Nanobody designs against Streptomyces spore-associated protein A

The target was spore-associated protein A from Streptomyces: MLGGVIAMAPTASAATQYGCPGKKIASYSVTERNEGFNLSNVYLYYDGATGKNCVVNRRTGLGEFGTRARLEVHLWAVGGQSASDVGNFAEQAGPISISAPGRCIRVKAVVHTVSGYYGDLEFGGFCG

The starting nanobody, numbered sequentially along its chain, was: EVQLVESGGGLVQAGGSLRLSCVASGITLSGRILAWYRQPPGNERDWVATIHGGTTSYADSVKGRFTVSRDNAKNTLYLQMNSLEPEDTATYYCWDVRSDIWGQGTLVTVSS

Predicted complex (target, then binder):
């Protein structure tokens, strides 16, 4: 039983964002290697119903959203599952999902543009 | 028996500041993945910020204005909200991600 007598539990939706089920828990920018402007956003989701992490790497306007170029996203648990999506994508790489109960995850993202911009990002954590 | 209870909401003028608190009982917040979400009137719930260990992440709409933090001694999660705008009007919820335990929410209203 919840504490506050009038409070409503938030309604869980079956909605997915960019193909990832669950709720967003992180957003990180992939920045251009020389000038630092934002080429894409990496969004991380956790789905309480399945216990899975899901990630997308989605172009910004400055990352030439809508123009196909190399785009990558990689997601893994140390000693556990891994998944990748690599290709020439106009909008996003992913969604990709893994189960990592009790483990930390790592994410790597790579962005190329037709104009020749490049960025990458690697981050981790979200243990537990 | 596990509860998260938000407080600190209220009416504030645009440009103002508020600090929200989320006090936990029945669990220890240290080491957990904790998030703030908000639900604007008539809209879906939106992610605001997450803290795990010493690392934080923020929605683009709040970066530079909001700061999430945790006081382990008080078993309390905070959200410092500065430079508030009318679009920040929402009910704010704290969330323990892995256990899927939510607080009951605290209303923030930002007037122009």
């Amino acid at each position: 039983m919840l504490g506050g007598v009038i409070a409503m539990a938030p309604t869980a939706s079956a909605a997915t964002q960019y193909g990832c089920p669950g709720k967003k828990i992180a957003s990180y920018s992939v920045t251009e290697r020389n000038e630092g402007f934002n080429l894409s956003n990496v969004y991380l989701y956790y789905d309480g119903a399945t216990g899975k992490n899901c990630v997308v790497n989605r172009r910004t306007g400055l990352g030439e959203f809508g123009t196909r170029a190399r785009l990558e996203v990689h997601l893994w648990a140390v000693g556990g599952q891994s998944a990748s999506d690599v290709g020439n994508f106009a909008e996003q790489a992913g969604p990709i999902s893994i189960s990592a109960p009790g483990r930390c995850i790592r994410v790597k993202a790579v962005v190329h543009t037709v104009s020749g911009y490049y960025g990458d990002l690697e981050f981790g954590g979200f243990c537990g | 028996e596990v509860q998260l209870v938000e407080s600190g909401g209220g009416l504030v003028q645009a440009g103002g500041s508020l600090r929200l608190s989320c006090v936990a009982s029945g669990i220890t917040l240290s080491g957990r993945i904790l998030a703030w979400y908000r639900q604007p009137p008539g809209n879906e719930r939106d992610w605001v910020a997450t803290i795990h260990g010493g690392t934080t992440s923020y929605a683009d709409s709040v970066k530079g204005r909001f700061t999430v933090s945790r006081d382990n001694a008080k078993n309390t999660l905070y959200l410092q909200m500065n430079s508030l705008e009318p679009e920040d009007t929402a009910t704010y919820y704290c969330w323990d991600v892995r256990s899927d335990i939510w607080g009951q929410g605290t209303l923030v209203t930002v007037s122009s």

Every structure here, and every gain, loss or lack of change in binding, was computed rather than measured.

The first design combined I33→V in CDR1 with T55→E in CDR2. I33 had rested against target F126, and T55 had grazed target Y28. Modelled in complex with the target, the variant seemed a far stronger binder and became the template, the base for further edits. The smaller V33 still met target F126, while E55 had no steady partner, so the contacts did not explain the gain or show which edit produced it.

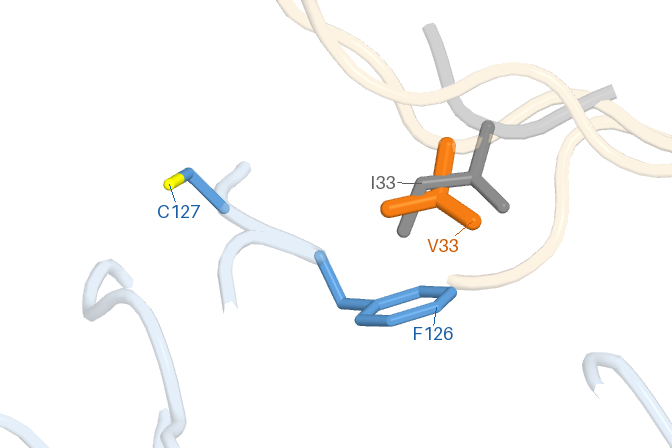
I33→V beside target F126 and C127, with the old side chain gray, the new one orange and target residues blue. The close-ups each come from a single predicted structure, whose polar contacts are dashed; a bond that most other predictions lack is treated as absent in the text.

The edit T50→M replaced a CDR2 threonine that hydrogen-bonded to the backbone of target I25. Incorporating it was predicted to reduce affinity sharply, and the template was kept. No reliable pose emerged. Methionine lacks the hydroxyl and is longer, so it may have both lost the bond and crowded the target strand.

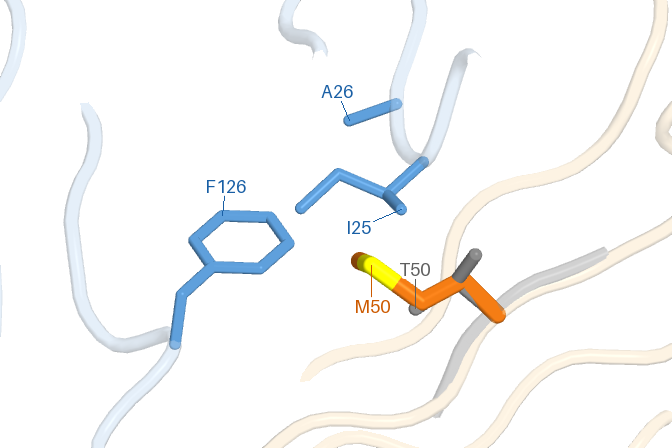
T50→M laid onto the template's pose, near target I25, A26 and F126.

The next design made G31→F in CDR1 with T56→D and S57→G in CDR2. G31 had brushed target C127 and G128, and T56 target Y28, while S57 lay against target A26 and hydrogen-bonded to the backbone of target S27. Under this variant, interaction was expected to be strongly disfavoured, and it was dropped. The binder could not be placed confidently. Removing the side chain at 57 may have contributed, but the edits were not separated.

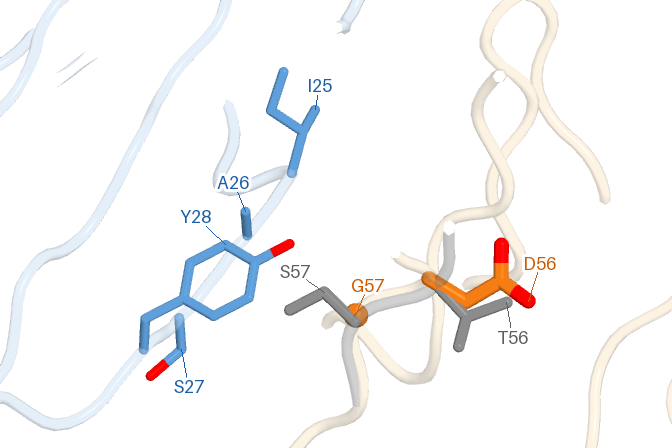
S57→G and T56→D laid onto the template's pose, along target I25 to Y28.

G31→D was then paired with S57→L, again replacing the glycine near the target's C-terminus and the serine that met target A26 and S27. The predicted effect on binding, judged against the template, was a large reduction. There was no dependable pose. An aspartate might be repelled by the target's terminal carboxylate, though this design alone could not assign the loss to either edit.

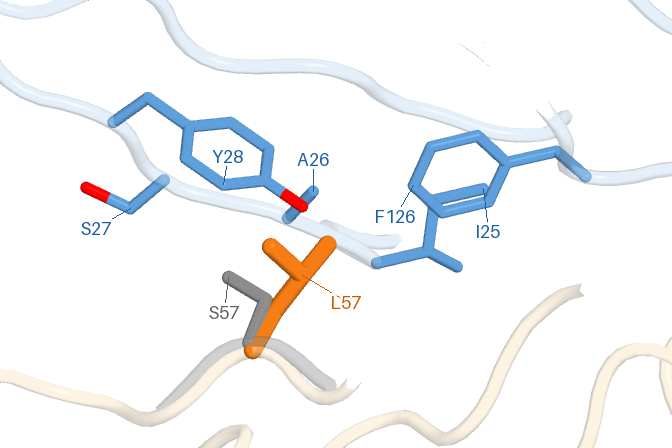
S57→L laid onto the template's pose, near target A26, Y28 and F126.

Another design joined G54→R and T56→S in CDR2 to V97→K in CDR3. G54 had no steady contact, T56 only skimmed target Y28, and V97 sat against target I25 and Y46. In the modelled complex this variant appeared to bind more strongly, and all three edits entered the template.

The pose shifted. K97 lay on target Y46 and hydrogen-bonded to the backbone of target G128, a residue that binder R98 released. Binder W47 gained a hydrogen bond to the backbone of target I25, binder W95 reached target Y46, and binder D100 formed a salt bridge with target K23. Lysine plausibly suited the site because its hydrocarbon stem can cover a ring while its amine reaches a polar partner. R54 and S56 made no steady contact, but could have helped indirectly.

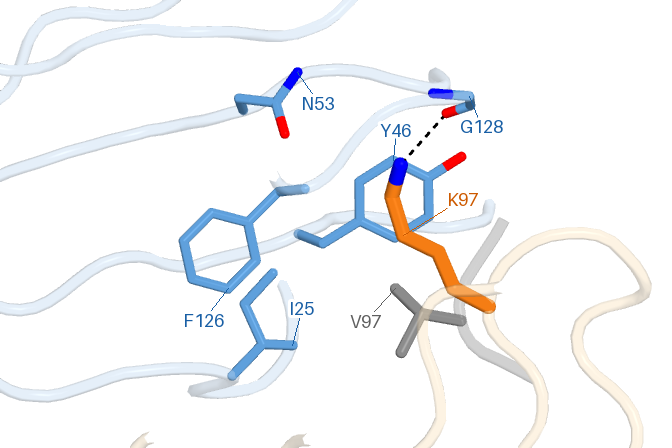
V97→K among target I25, Y46, F126 and G128.

Y58→F removed the hydroxyl from a CDR2 tyrosine that only grazed target S27. Incorporating it was predicted to leave affinity about the same, and the template kept Y58. F58 touched target S27 just as lightly, suggesting that the hydroxyl did little for the interface.

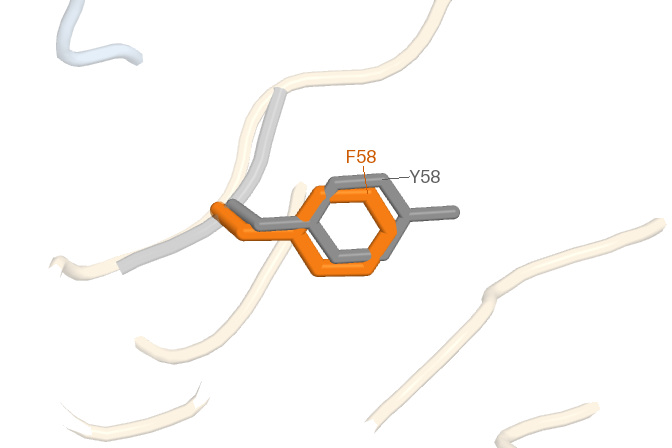
Y58→F, with no target residue close enough to be drawn.

S57→Y put an aromatic ring in place of the serine that contacted target A26 and the backbone of target S27. With this edit, interaction was computed to be heavily disfavoured, and serine stayed. No trustworthy pose was found. The large, rigid ring may not have fitted against the target strand.

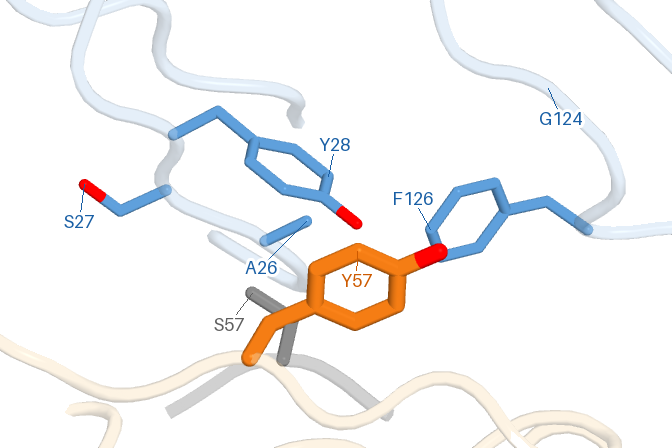
S57→Y near target A26, S27, Y28 and F126.

W95→Y and D100→T were made together in CDR3. W95 had pressed against target K23, I25 and Y46, and D100 had formed the salt bridge to target K23. Relative to the template, the computed effect was a steep fall in binding, with no confident placement. The pair probably weakened the hold on that lysine by shrinking the aromatic surface beside it and removing its counter-charge.

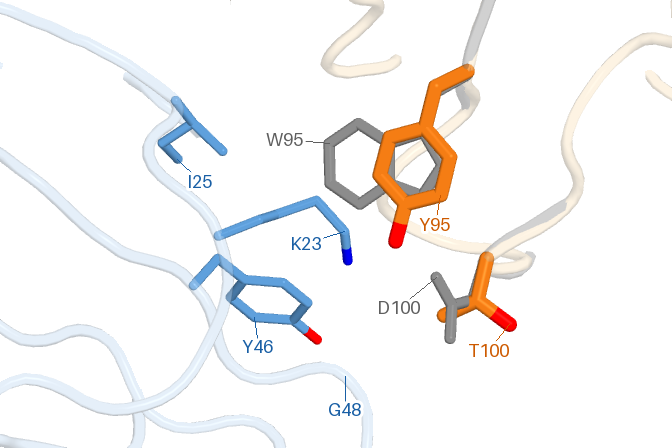
W95→Y and D100→T laid onto the template's pose, near target K23, I25 and Y46.

K97→E reversed the charge of the residue that lay on target Y46 and bonded to target G128. Modelled with the target, the variant looked a much weaker binder and was set aside. Its pose was uncertain. Glutamate cannot donate a hydrogen bond as lysine does, and it may have been repelled by the carboxylate at the end of the target chain.

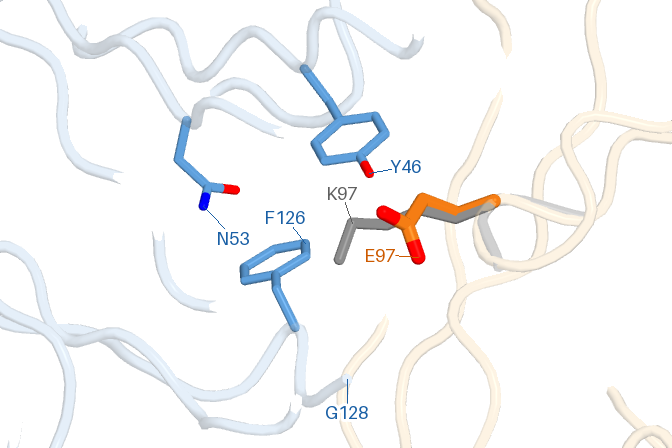
K97→E laid onto the template's pose, near target Y46 and G128.

The following design carried E55→L and K97→L. E55 had lacked a steady partner, whereas K97 had engaged target Y46 and G128. Incorporating the leucines was expected to lower affinity greatly, and neither was retained. L55 brushed target Y28, and L97 lay against target Y46 and F126 without the bond to G128. Binder H52 also lost its hydrogen bond to the backbone of target F126. Hydrophobic contact apparently did not make up for these polar links, although the edit at 55 may have shared the blame.

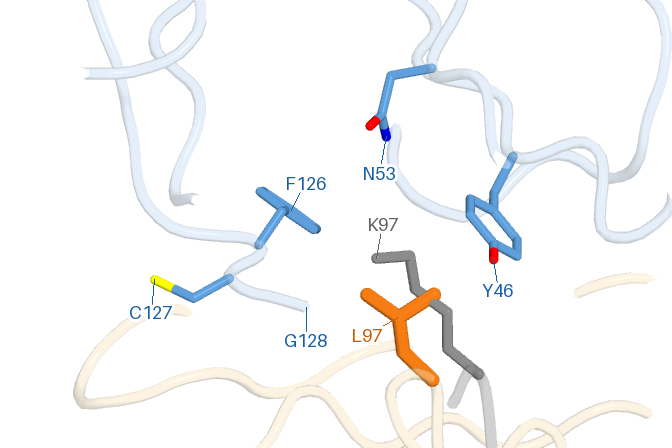
K97→L beside target Y46, F126 and G128.

G31→L changed a CDR1 glycine that had no steady target contact in this template. Under the variant, interaction was predicted to be disfavoured, so glycine remained. L31 found no partner either, leaving the loss unexplained by contacts. The loop may depend on a backbone shape that glycine adopts more easily.

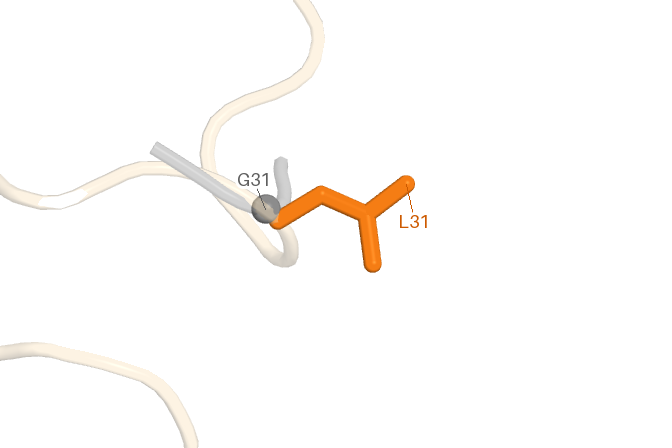
G31→L, with no target residue near enough to be drawn.

V33→T, H52→T and S57→P came as a set. V33 and the CDR2 residue H52 had both leaned on target F126, with H52 also bonding to its backbone, and S57 had met target A26 and S27. Their predicted effect, judged against the template, was a large loss of binding.

In a shifted pose, T33 hydrogen-bonded to the backbone of target C127, T52 still touched target F126, and P57 contacted target A26, Y28 and F126. Hydrogen bonds from binder positions 47, 52 and 57 to the target backbone were gone, which may have outweighed the new contacts.

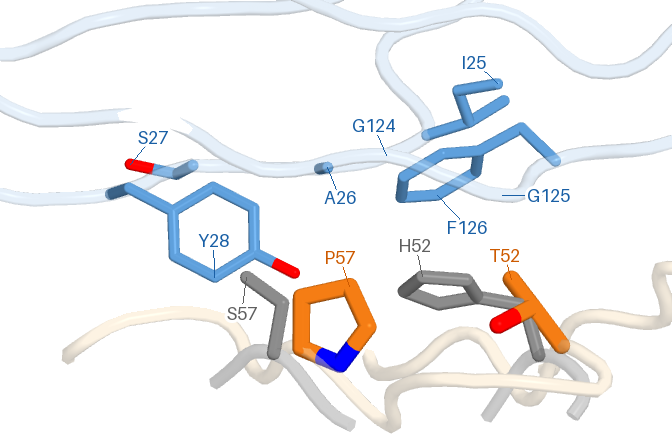
S57→P and H52→T near target A26, S27, Y28 and F126.

Y58→I was combined with W95→N. Y58 had only skimmed target S27, while W95 had spanned target K23, I25 and Y46. In the model this variant seemed a far weaker binder, and the template stood. No reliable pose was obtained. A small polar asparagine would hardly replace tryptophan's broad face, making it the likelier cause, though an effect of I58 was not excluded.

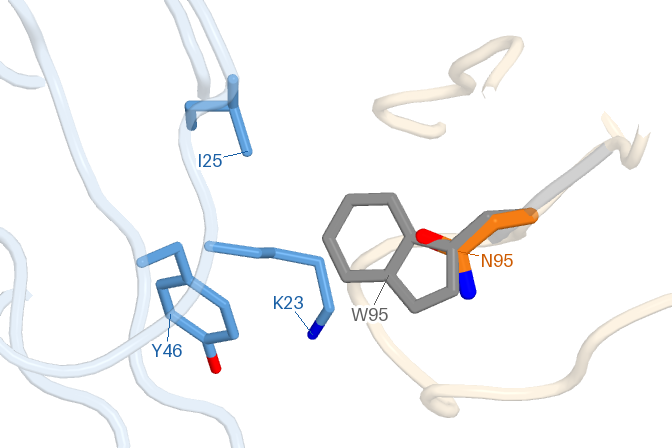
W95→N laid onto the template's pose, near target K23, I25 and Y46.

H52→P replaced the histidine that both rested on target F126 and bonded to its backbone. Incorporating proline was predicted to cut affinity severely, and the edit was discarded. The complex could not be modelled with confidence. Proline offers no hydrogen-bond donor and may also have distorted CDR2.

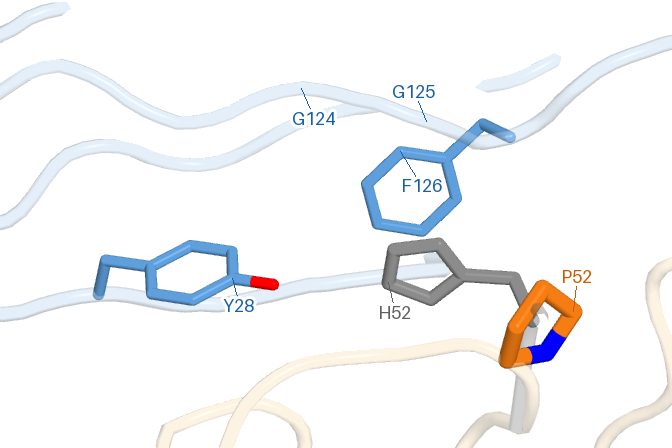
H52→P laid onto the template's pose, near target G124, G125 and F126.

S57→L was then made alone, replacing the serine that touched target A26 and bonded to the backbone of target S27. Under this variant, interaction was expected to be favoured, and it became the template. L57 gave up the hydrogen bond but lay against target A26, Y28 and F126, and binder E55 now touched and hydrogen-bonded to target Y28. Leucine probably filled a hydrophobic patch that serine was too small to cover. The earlier loss with this edit therefore pointed to G31→D, although the template had also changed in between.

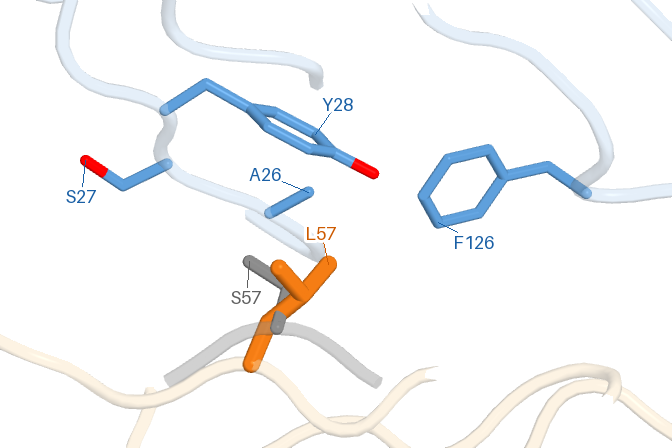
S57→L among target A26, S27, Y28 and F126.

W95→Y was also made alone, changing the ring that met target K23, I25 and Y46 while leaving binder D100 in place. Against the new template, the computed effect was a large reduction in binding, and tryptophan was kept. Again there was no dependable pose. An aromatic ring was apparently not enough, and the site seemed to need the size or shape of the indole.

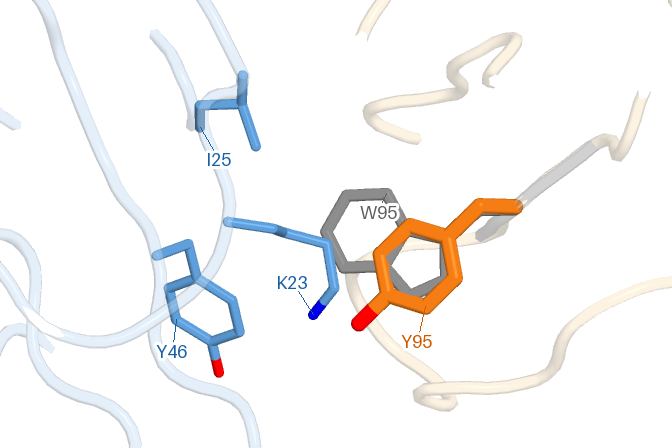
W95→Y laid onto the template's pose, near target K23, I25 and Y46.

L57→E put a charge where leucine had contacted target A26, Y28 and F126. Modelled in complex, the variant appeared a weaker binder and was not adopted. E57 kept those neighbours and hydrogen-bonded to target Y28, but binder E55 lost both its bond and its packing there. The glutamates may have competed for the tyrosine, and a carboxylate probably suited the hydrophobic patch less well.

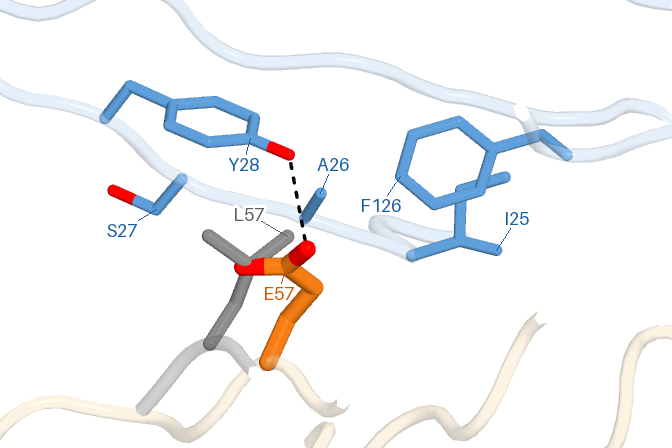
L57→E beside target A26, Y28 and F126.

V33→L, H52→Q and K97→V were made together. V33 and H52 had engaged target F126, and K97 had held target Y46 and G128. Incorporating them was predicted to reduce affinity greatly, leaving the template unchanged.

The pose moved. L33 still met target F126, Q52 touched target F126 and C127 and bonded to their backbone, and V97 lay on target I25 and Y46 without bonding to G128. Binder E55 lost target Y28, and binder W95 lost target Y46. Those losses may have cost more than Q52 added, but no single edit could be blamed.

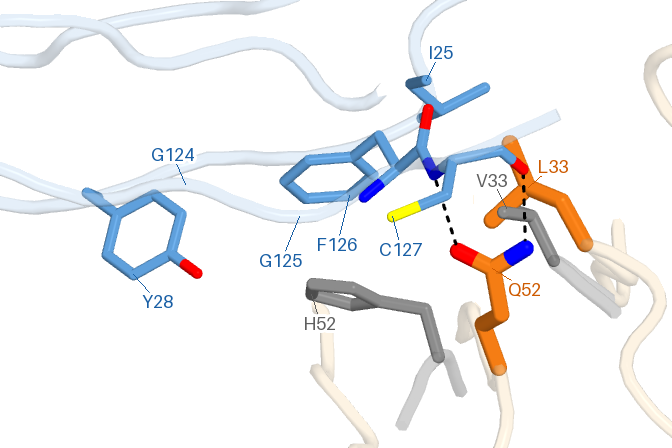
H52→Q and V33→L near target G125, F126 and C127.

The best design overall carried I33→V, G54→R, T55→E, T56→S, S57→L and V97→K, and had a confidently modelled interface. It was predicted to bind far better than the starting nanobody, and its sequence was: EVQLVESGGGLVQAGGSLRLSCVASGITLSGRVLAWYRQPPGNERDWVATIHGRESLYADSVKGRFTVSRDNAKNTLYLQMNSLEPEDTATYYCWDKRSDIWGQGTLVTVSS

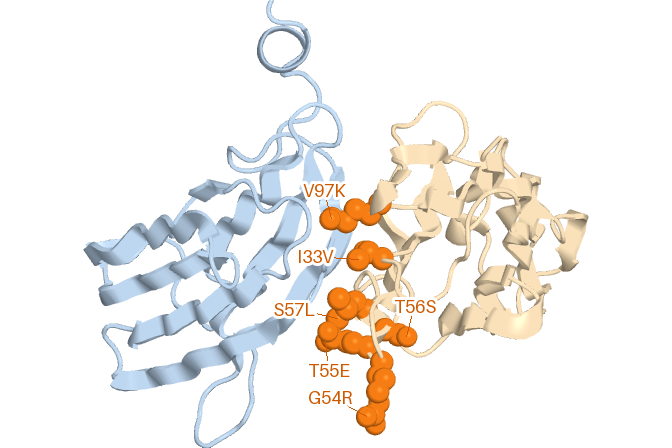
The whole final complex, with the target pale blue, the binder pale orange and side chains that differ from the start as orange spheres.

The predictions favoured a binder that gripped both the target strand from K23 to Y28 and the target's C-terminal tail. Binder Y37, W47 and T50 hydrogen-bonded to the strand's backbone. Binder Y37, W95 and W102 surrounded target K23 with aromatic surface, and binder D100 supplied an opposite charge. At the tail, the favoured binder residues were a compact valine at 33, a hydrogen-bonding histidine at 52 and a lysine at 97 reaching from target Y46 to G128. Binder position 57 did best with leucine against target A26, Y28 and F126, with binder E55 bonding to that tyrosine.

The predictions argued against methionine at binder position 50, proline at 52, tyrosine or glutamate at 57, a smaller side chain at 95 and a negative charge at 97. Every design that replaced binder G31 also fared worse, so the predictions favoured keeping that glycine even though it made little or no contact.